# Designing an antibody against the PfmaE carrier domain

The target is the carrier domain of the conidial pigment polyketide synthase PfmaE from *Pestalotiopsis fici*.

Target sequence: GNVSELQDIVRSTISAEMGVEVEEVIAAPDLAALGMDSLMSLSILGILREKTGLNIPSDLLGHNPSLKDIEKALGIED

Starting antibody Fv, numbered sequentially along each chain: VH: EVQLVQSGAEVKKPGASVKVSCKASGYTFTNSNIHWVRQAPGQGLEWIGYINTKIGFTTYRRKFQGRVTMTADTSTSTVYMELSSLRSEDTAVYYCARSEQGTPPFGDLDYWGQGTLVTVSS VL: DVQVTQSPSSLSASVGDRVTITCRSSQSTDDGSSYVQLSWYLHKPGKAPQLLIYEASNRASGVPDRFSGSGSGTDFTLTISSLQPEDFATYYCQQENVATSTFGQGTKVEIK

Backbone model:
Amino acid sequence: GNVSELQDIVRSTISAEMGVEVEEVIAAPDLAALGMDSLMSLSILGILREKTGLNIPSDLLGHNPSLKDIEKALGIED
Amino acid sequence: EVQLVQSGAEVKKPGASVKVSCKASGYTFTNSNIHWVRQAPGQGLEWIGYINTKIGFTTYRRKFQGRVTMTADTSTSTVYMELSSLRSEDTAVYYCARSEQGTPPFGDLDYWGQGTLVTVSS
Amino acid sequence: DVQVTQSPSSLSASVGDRVTITCRSSQSTDDGSSYVQLSWYLHKPGKAPQLLIYEASNRASGVPDRFSGSGSGTDFTLTISSLQPEDFATYYCQQENVATSTFGQGTKVEIK
């Protein structure tokens, strides 16, 4: 559909790095429910920075966020 | 001296497309992002989106998603903004402006082009 | 979508007056996101906009001391302590987050 490039990159990166389908990422109440650990979060941050060139905050994945929390923090319009 | 020089005014009919250029000089082109901002007659400034000139990554305001495309040519230090399916409400002065990469959140729009008037009329 | 509202939409003032313009955002800078920033711009007809204030309170290079910014959360203020003839212009606040940016609707400062 009309999903932004950033939104696609965020969702696909989380999906790939955590080894779950994108649909599971969208449906999860938070990323801890999918088994996120600190190594996964560092990997996800690095890939997001590399693919977008954005100043992705080091604490973006802190405090056990949902996908919605992440997208809001990045300024992705829904 | 940092300069952003834009292409000249355009007159277009509804349904057409317009491509505005923004040539950068006086700095390392790939160290900055280029944003596009417009101002319609009697209206305020409206952010359209931006392009990372090093890697080509773009983000657009939702209302422009699907109608706008931004590209960068590093060999000429030039950014292009193409807006398609033009309507009368797209009549505006279009500005390019730069921000530094690596400053949160985007950084300041510290240098601006002179603006390009795009008029859409039948 | 983030909404950014300036107040007033216009004002009339004399040289030497103290002018205050406010900017309100639907997204707070201290709601735990800390990735949101606010800046102020000056825009005169026929000229490109000029950055005045970044990160709510820092003056951009070359901007006179009479311009100051303050505020946090959802409420921000631009103050011109003593209006000069060159300050008659339209002022915009801009809220930025990591990937997007939103301008307020503008405040036109006119000579009385």

Every structure and outcome here is computed, with no binding measurements behind it.

## Round 1: H:Phe57→Glu

The swap H:Phe57→Glu is predicted to destabilize the complex severely (H: and L: mark the antibody's heavy and light chains; target residues have no prefix). From the CDR-H2 loop, phenylalanine rests against Glu5, Leu6, Ile9, Thr52 and Leu54. The variant cannot be placed reliably, but a carboxylate probably suits neither this largely greasy patch nor its acidic edge. The starting design remains the template, the best so far and the base for the next swap.

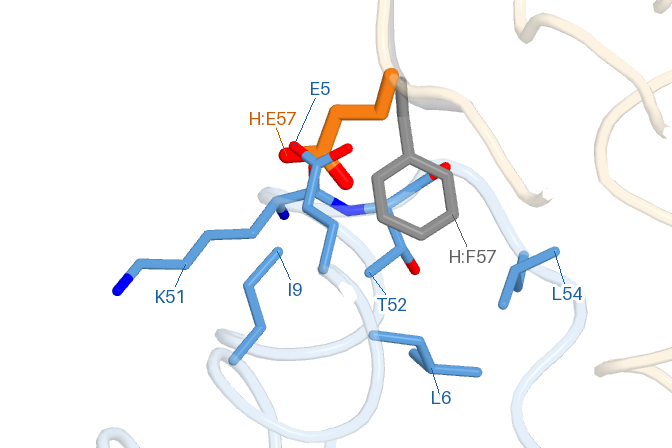
H:Phe57→Glu laid onto the earlier pose near Glu5, Leu6, Ile9 and Leu54, with the old side chain gray, the new one orange and target residues blue. In every panel, a dashed line is a polar contact in that particular model; the text counts only contacts that most of the models share.

## Round 2: H:Pro105→Tyr

H:Pro105→Tyr comes out about level in the prediction. Proline at this CDR-H3 position only grazes Asn55, and the much larger tyrosine does no more. The template keeps its proline.

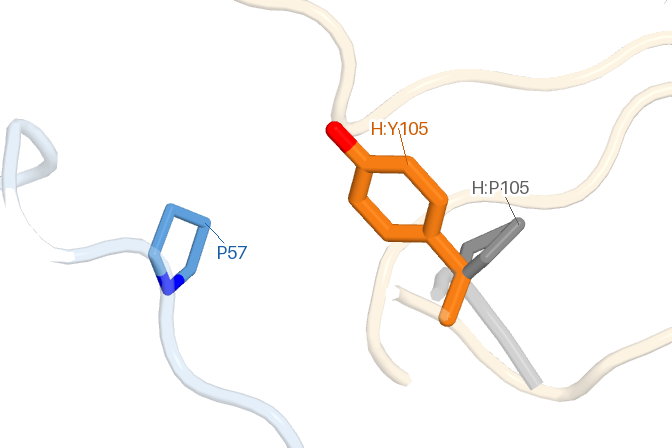
H:Pro105→Tyr, shown with the target's Pro57.

## Round 3: H:Ile55→Ser

With H:Ile55→Ser in CDR-H2, the antibody is predicted to bind better. Isoleucine leans on Thr52, whereas serine sits against Lys51 and hydrogen-bonds to its backbone. New bonds to the target's backbone also form nearby: H:Asn33 to Gly53, H:Tyr50 to Thr52 and H:Asn52 to Glu50.

A small polar residue may let the loop settle closer to the end of this target helix, where backbone groups are exposed. That apparently outweighs losing H:Phe57's contact with Leu54 and some framework contacts with Glu77. Serine joins the template.

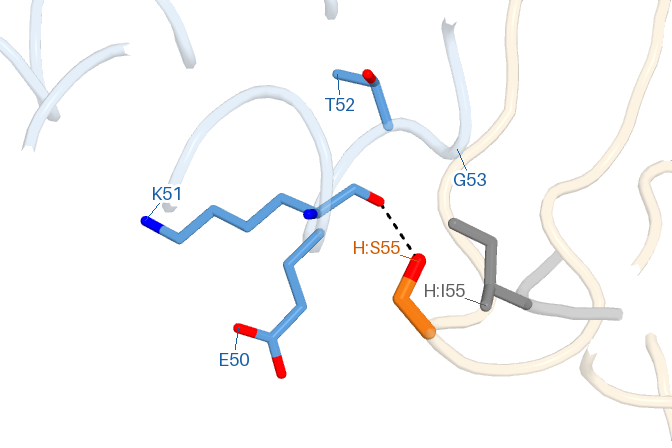
H:Ile55→Ser beside Glu50, Lys51, Thr52 and Gly53.

## Round 4: H:Asn52→Leu

H:Asn52→Leu falls far behind in the prediction and is dropped. This CDR-H2 asparagine hydrogen-bonds to the backbone of Glu50 and Lys51 while touching Thr52 and Gly53. Leucine is similar in size, but its side chain cannot make such bonds. That is a likely cause, though the variant's position on the target is uncertain.

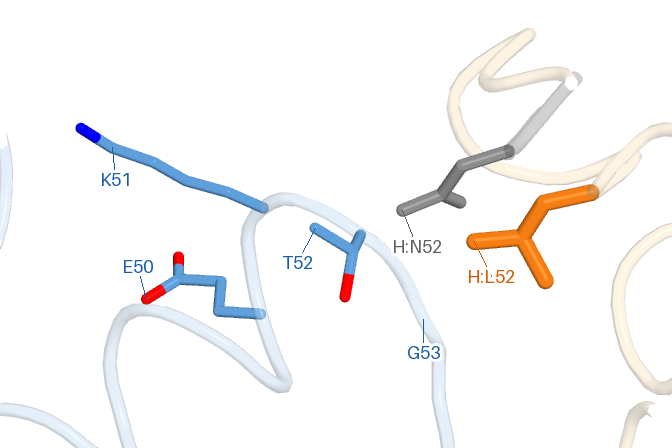
H:Asn52→Leu with the target stretch from Glu50 to Gly53.

## Round 5: H:Phe57→Leu

The H:Phe57→Leu variant is predicted to bind much worse. Leucine still reaches Glu5, Ile9 and Thr52 but loses Leu6 and Lys51, and a new contact between L:Asn97 and Gly75 does not compensate. Hydrophobicity alone seems insufficient on a patch that a broad, flat ring covers more fully. Phenylalanine stays.

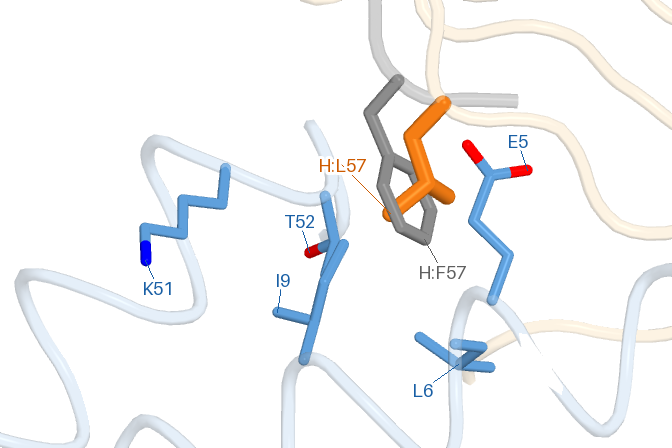
H:Phe57→Leu among Glu5, Leu6, Ile9, Lys51 and Thr52.

## Round 6: H:Phe57→Ser

H:Phe57→Ser is predicted to destabilize the complex greatly, so the template is unchanged. No dependable bound arrangement emerges. Serine is presumably too short and polar to replace a ring that spans from Leu6 and Ile9 across to Lys51 and Thr52.

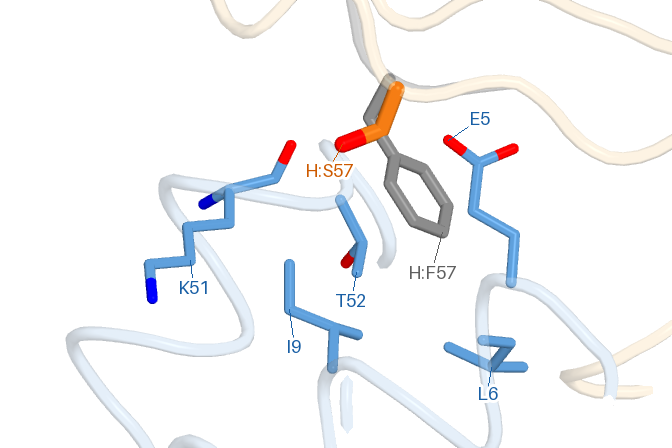
H:Phe57→Ser overlaid on the earlier pose, with Glu5, Leu6, Ile9, Lys51 and Thr52.

## Round 7: L:Val98→Ile

In CDR-L3, L:Val98→Ile comes out ahead in the prediction. Isoleucine keeps valine's contacts with Leu54, Pro57 and Leu74 and adds Ile56, while neighboring L:Ala99 now touches Leu54. The extra carbon plausibly fills spare room in this hydrophobic patch while preserving valine's branched shape. The swap is carried forward.

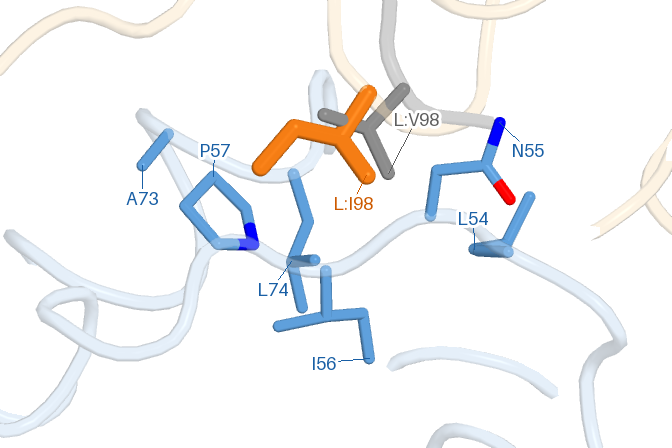
L:Val98→Ile amid Leu54, Ile56, Pro57 and Leu74.

## Round 8: H:Tyr50→Asn

After H:Tyr50→Asn, the design is predicted to bind worse. The CDR-H2 tyrosine lies against Leu54 and hydrogen-bonds to the Thr52 backbone, while the shorter asparagine makes no lasting contact. H:Asn33 and H:Asn52 also lose their bonds to the target's backbone, suggesting that tyrosine helps hold this network together. New bonds from L:Gln27 and L:Asn97 to the Lys72 backbone do not make up the difference, and the swap is discarded.

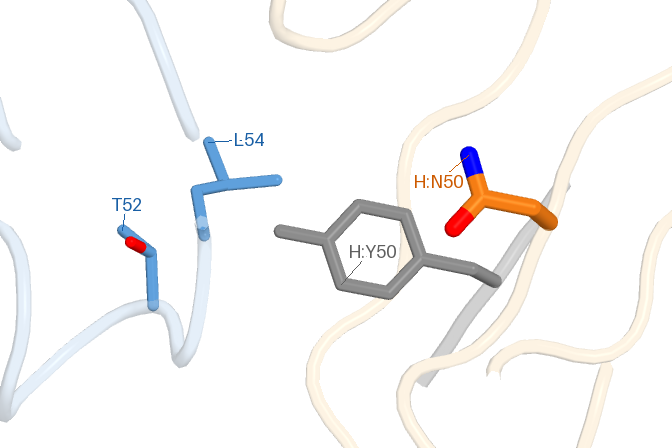
H:Tyr50→Asn next to Thr52 and Leu54.

## Round 9: H:Phe106→Thr

The prediction puts H:Phe106→Thr far behind the template. Phenylalanine in CDR-H3 presses against Asn55, which threonine hardly reaches. Hydrogen bonds from H:Thr58 to Glu5 and from L:Tyr35 to Asp59 disappear too, although H:Asn33 gains contact with Gly53. The ring's bulk may help set how the whole antibody sits, and it is retained.

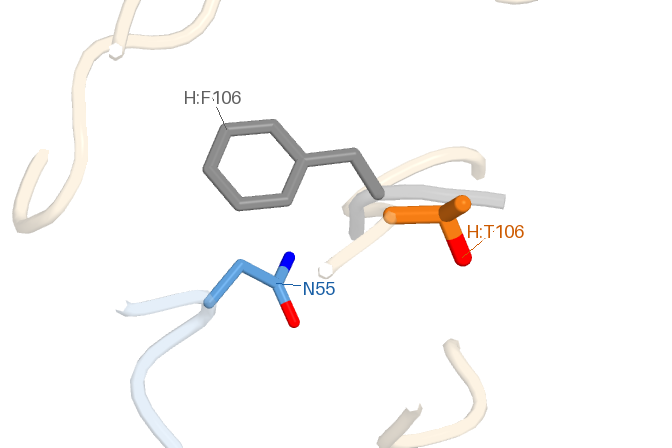
H:Phe106→Thr near Asn55, with the old binder laid onto the new pose.

## Round 10: L:Asn97→Asp

L:Asn97→Asp is predicted to destabilize the complex sharply and is not kept. Asparagine in CDR-L3 touches Gly75, whereas aspartate finds no steady partner. Farther away, H:Phe57 loses Lys51 and H:Thr58 loses its bond to Glu5. Since the shape hardly changes, the likely problem is added negative charge near a target tail ending in Glu77 and Asp78.

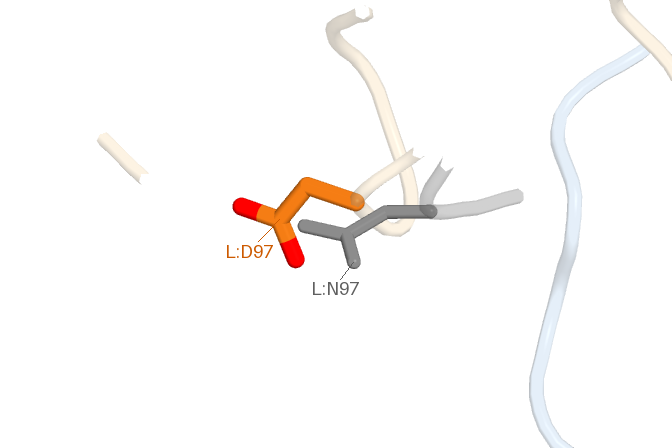
L:Asn97→Asp, with the old binder superimposed on the new pose and no target residue close enough to draw.

## Round 11: H:Gln101→Asp

With H:Gln101→Asp in CDR-H3, the antibody is predicted to bind far worse. Both residues touch Gly53, so the local contact does not explain the result. However, H:Asn52 loses its bonds to the Glu50 and Lys51 backbone, hinting that the shorter, charged side chain disturbs the fit around the helix end. Glutamine remains.

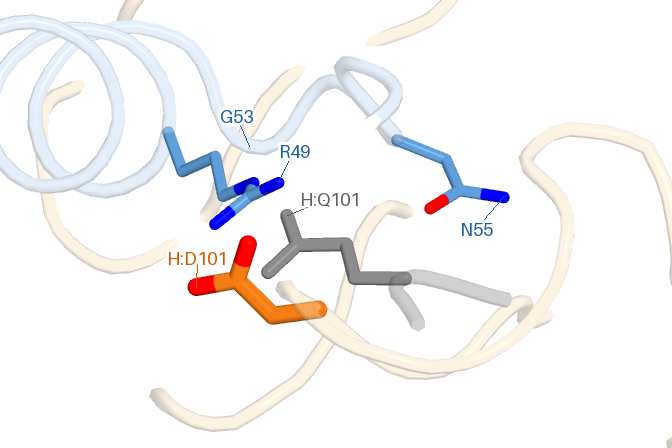
H:Gln101→Asp alongside Arg49, Gly53 and Asn55.

## Round 12: H:Phe57→Arg

H:Phe57→Arg comes out far behind in the prediction, with no trustworthy placement on the target. Arginine has ample length but would bring a charge to Leu6 and Ile9. Together with glutamate, leucine and serine, it points to a preference for an uncharged aromatic ring, which the template keeps.

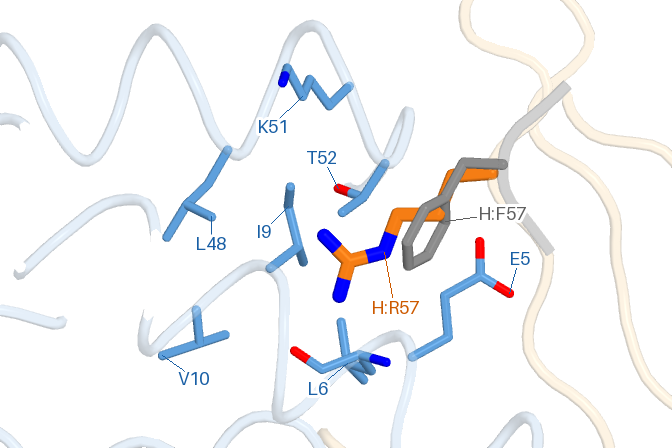
H:Phe57→Arg laid onto the earlier pose, surrounded by residues including Leu6, Ile9, Val10 and Leu48.

## Round 13: H:Gly107→Tyr

The CDR-H3 swap H:Gly107→Tyr is predicted to destabilize the complex. Glycine has no consistent target contact, and tyrosine reaches Leu54, but L:Ala99 loses its own hold on that residue. The ring may merely trade one contact for another while costing the loop glycine's freedom to bend. It is left out.

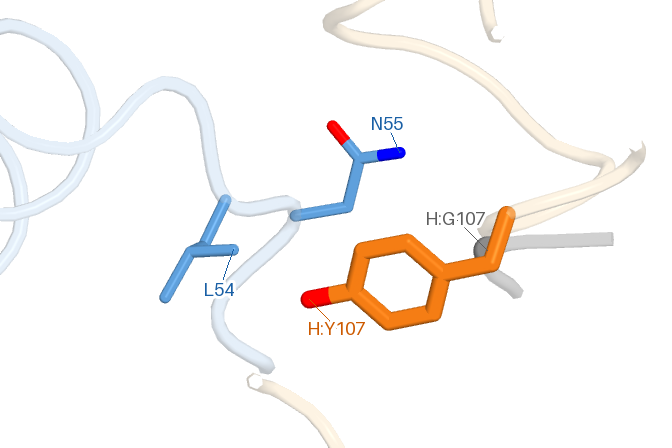
H:Gly107→Tyr by Leu54 and Asn55.

## Round 14: H:Tyr50→Trp

The H:Tyr50→Trp variant is predicted to bind much worse. Tryptophan still covers Leu54 but loses the bond to the Thr52 backbone, and the bonds from H:Asn33 and H:Asn52 vanish as they do in round 8. Both a smaller and a larger replacement break this network, so the exact placement of tyrosine's hydroxyl probably matters. The template stands.

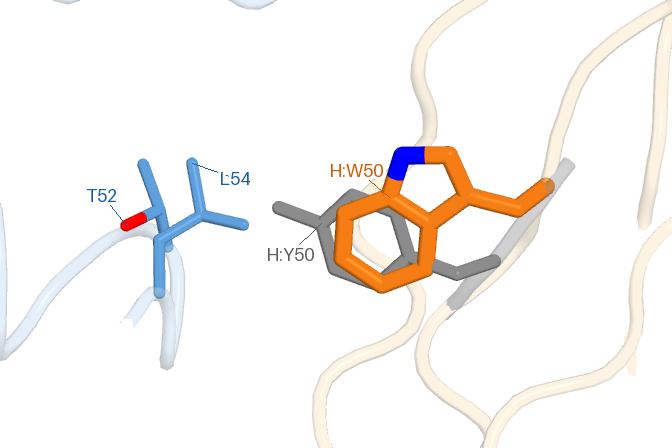
H:Tyr50→Trp with Thr52 and Leu54.

## Round 15: L:Ser33→Tyr

L:Ser33→Tyr is predicted to stabilize the complex. Serine at this CDR-L1 position has no regular partner, while tyrosine extends to Pro65 and Asp69. The backbone of H:Glu100 also gains a hydrogen bond to Asn55, and L:Ile98 forms a backbone-to-backbone bond with Ala73. The ring seems to widen the interface without crowding its center, and it enters the template.

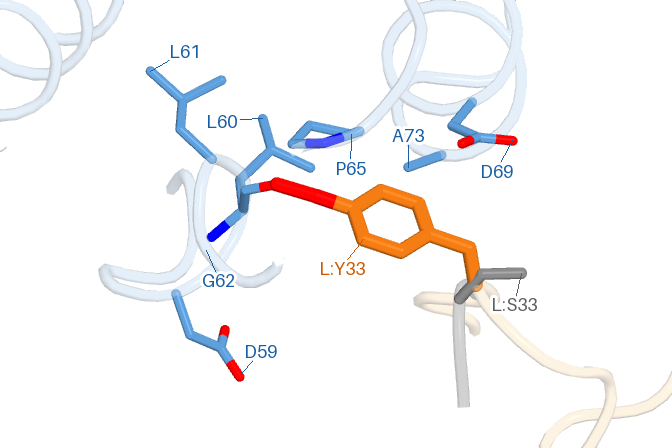
L:Ser33→Tyr with nearby residues including Leu60, Pro65, Asp69 and Ala73.

## Round 16: L:Asp31→Tyr

L:Asp31→Tyr lands far behind in the prediction and is set aside. The CDR-L1 aspartate forms a salt bridge with Lys72, and tyrosine offers no stable contact in exchange. L:Tyr33 also loses Asp69, and the hydrogen bonds gained in round 15 disappear. The charge pair likely anchors this loop.

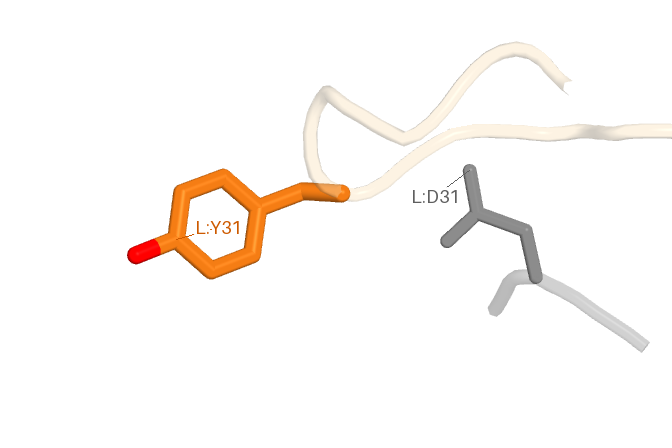
L:Asp31→Tyr, with the old binder laid onto the new pose and no target residue within drawing range.

## The final design

The best design carries H:Ile55→Ser + L:Val98→Ile + L:Ser33→Tyr. It is predicted to bind far better than the starting antibody, and its interface is modelled with confidence.

Final sequence: VH: EVQLVQSGAEVKKPGASVKVSCKASGYTFTNSNIHWVRQAPGQGLEWIGYINTKSGFTTYRRKFQGRVTMTADTSTSTVYMELSSLRSEDTAVYYCARSEQGTPPFGDLDYWGQGTLVTVSS VL: DVQVTQSPSSLSASVGDRVTITCRSSQSTDDGYSYVQLSWYLHKPGKAPQLLIYEASNRASGVPDRFSGSGSGTDFTLTISSLQPEDFATYYCQQENIATSTFGQGTKVEIK

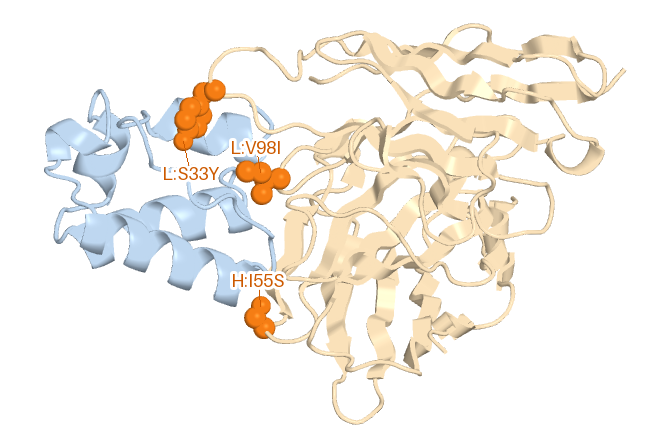
The whole final complex, with the target pale blue, the binder pale orange and side chains that differ from the start as orange spheres.

## What this target wants

On the heavy chain, the predictions favor phenylalanine at H:57, covering the patch around Leu6 and Ile9. They also favor well-placed polar groups along the target's backbone from Glu50 to Gly53, supplied by H:Asn33, H:Tyr50, H:Asn52 and the small H:Ser55. In CDR-H3, they prefer a bulky H:Phe106 against Asn55, a neutral H:Gln101 and a compact H:Gly107.

On the light chain, they favor a branched hydrophobic L:Ile98 that reaches Ile56, an aromatic L:Tyr33 over Pro65 and Asp69, and an acidic L:Asp31 paired with Lys72.

The predictions argue against shrinking or charging H:Phe57, removing the groups that bond to the target's backbone, and adding acidic residues without a positive partner. Extra bulk is favored where it reaches new target surface while leaving existing contacts intact.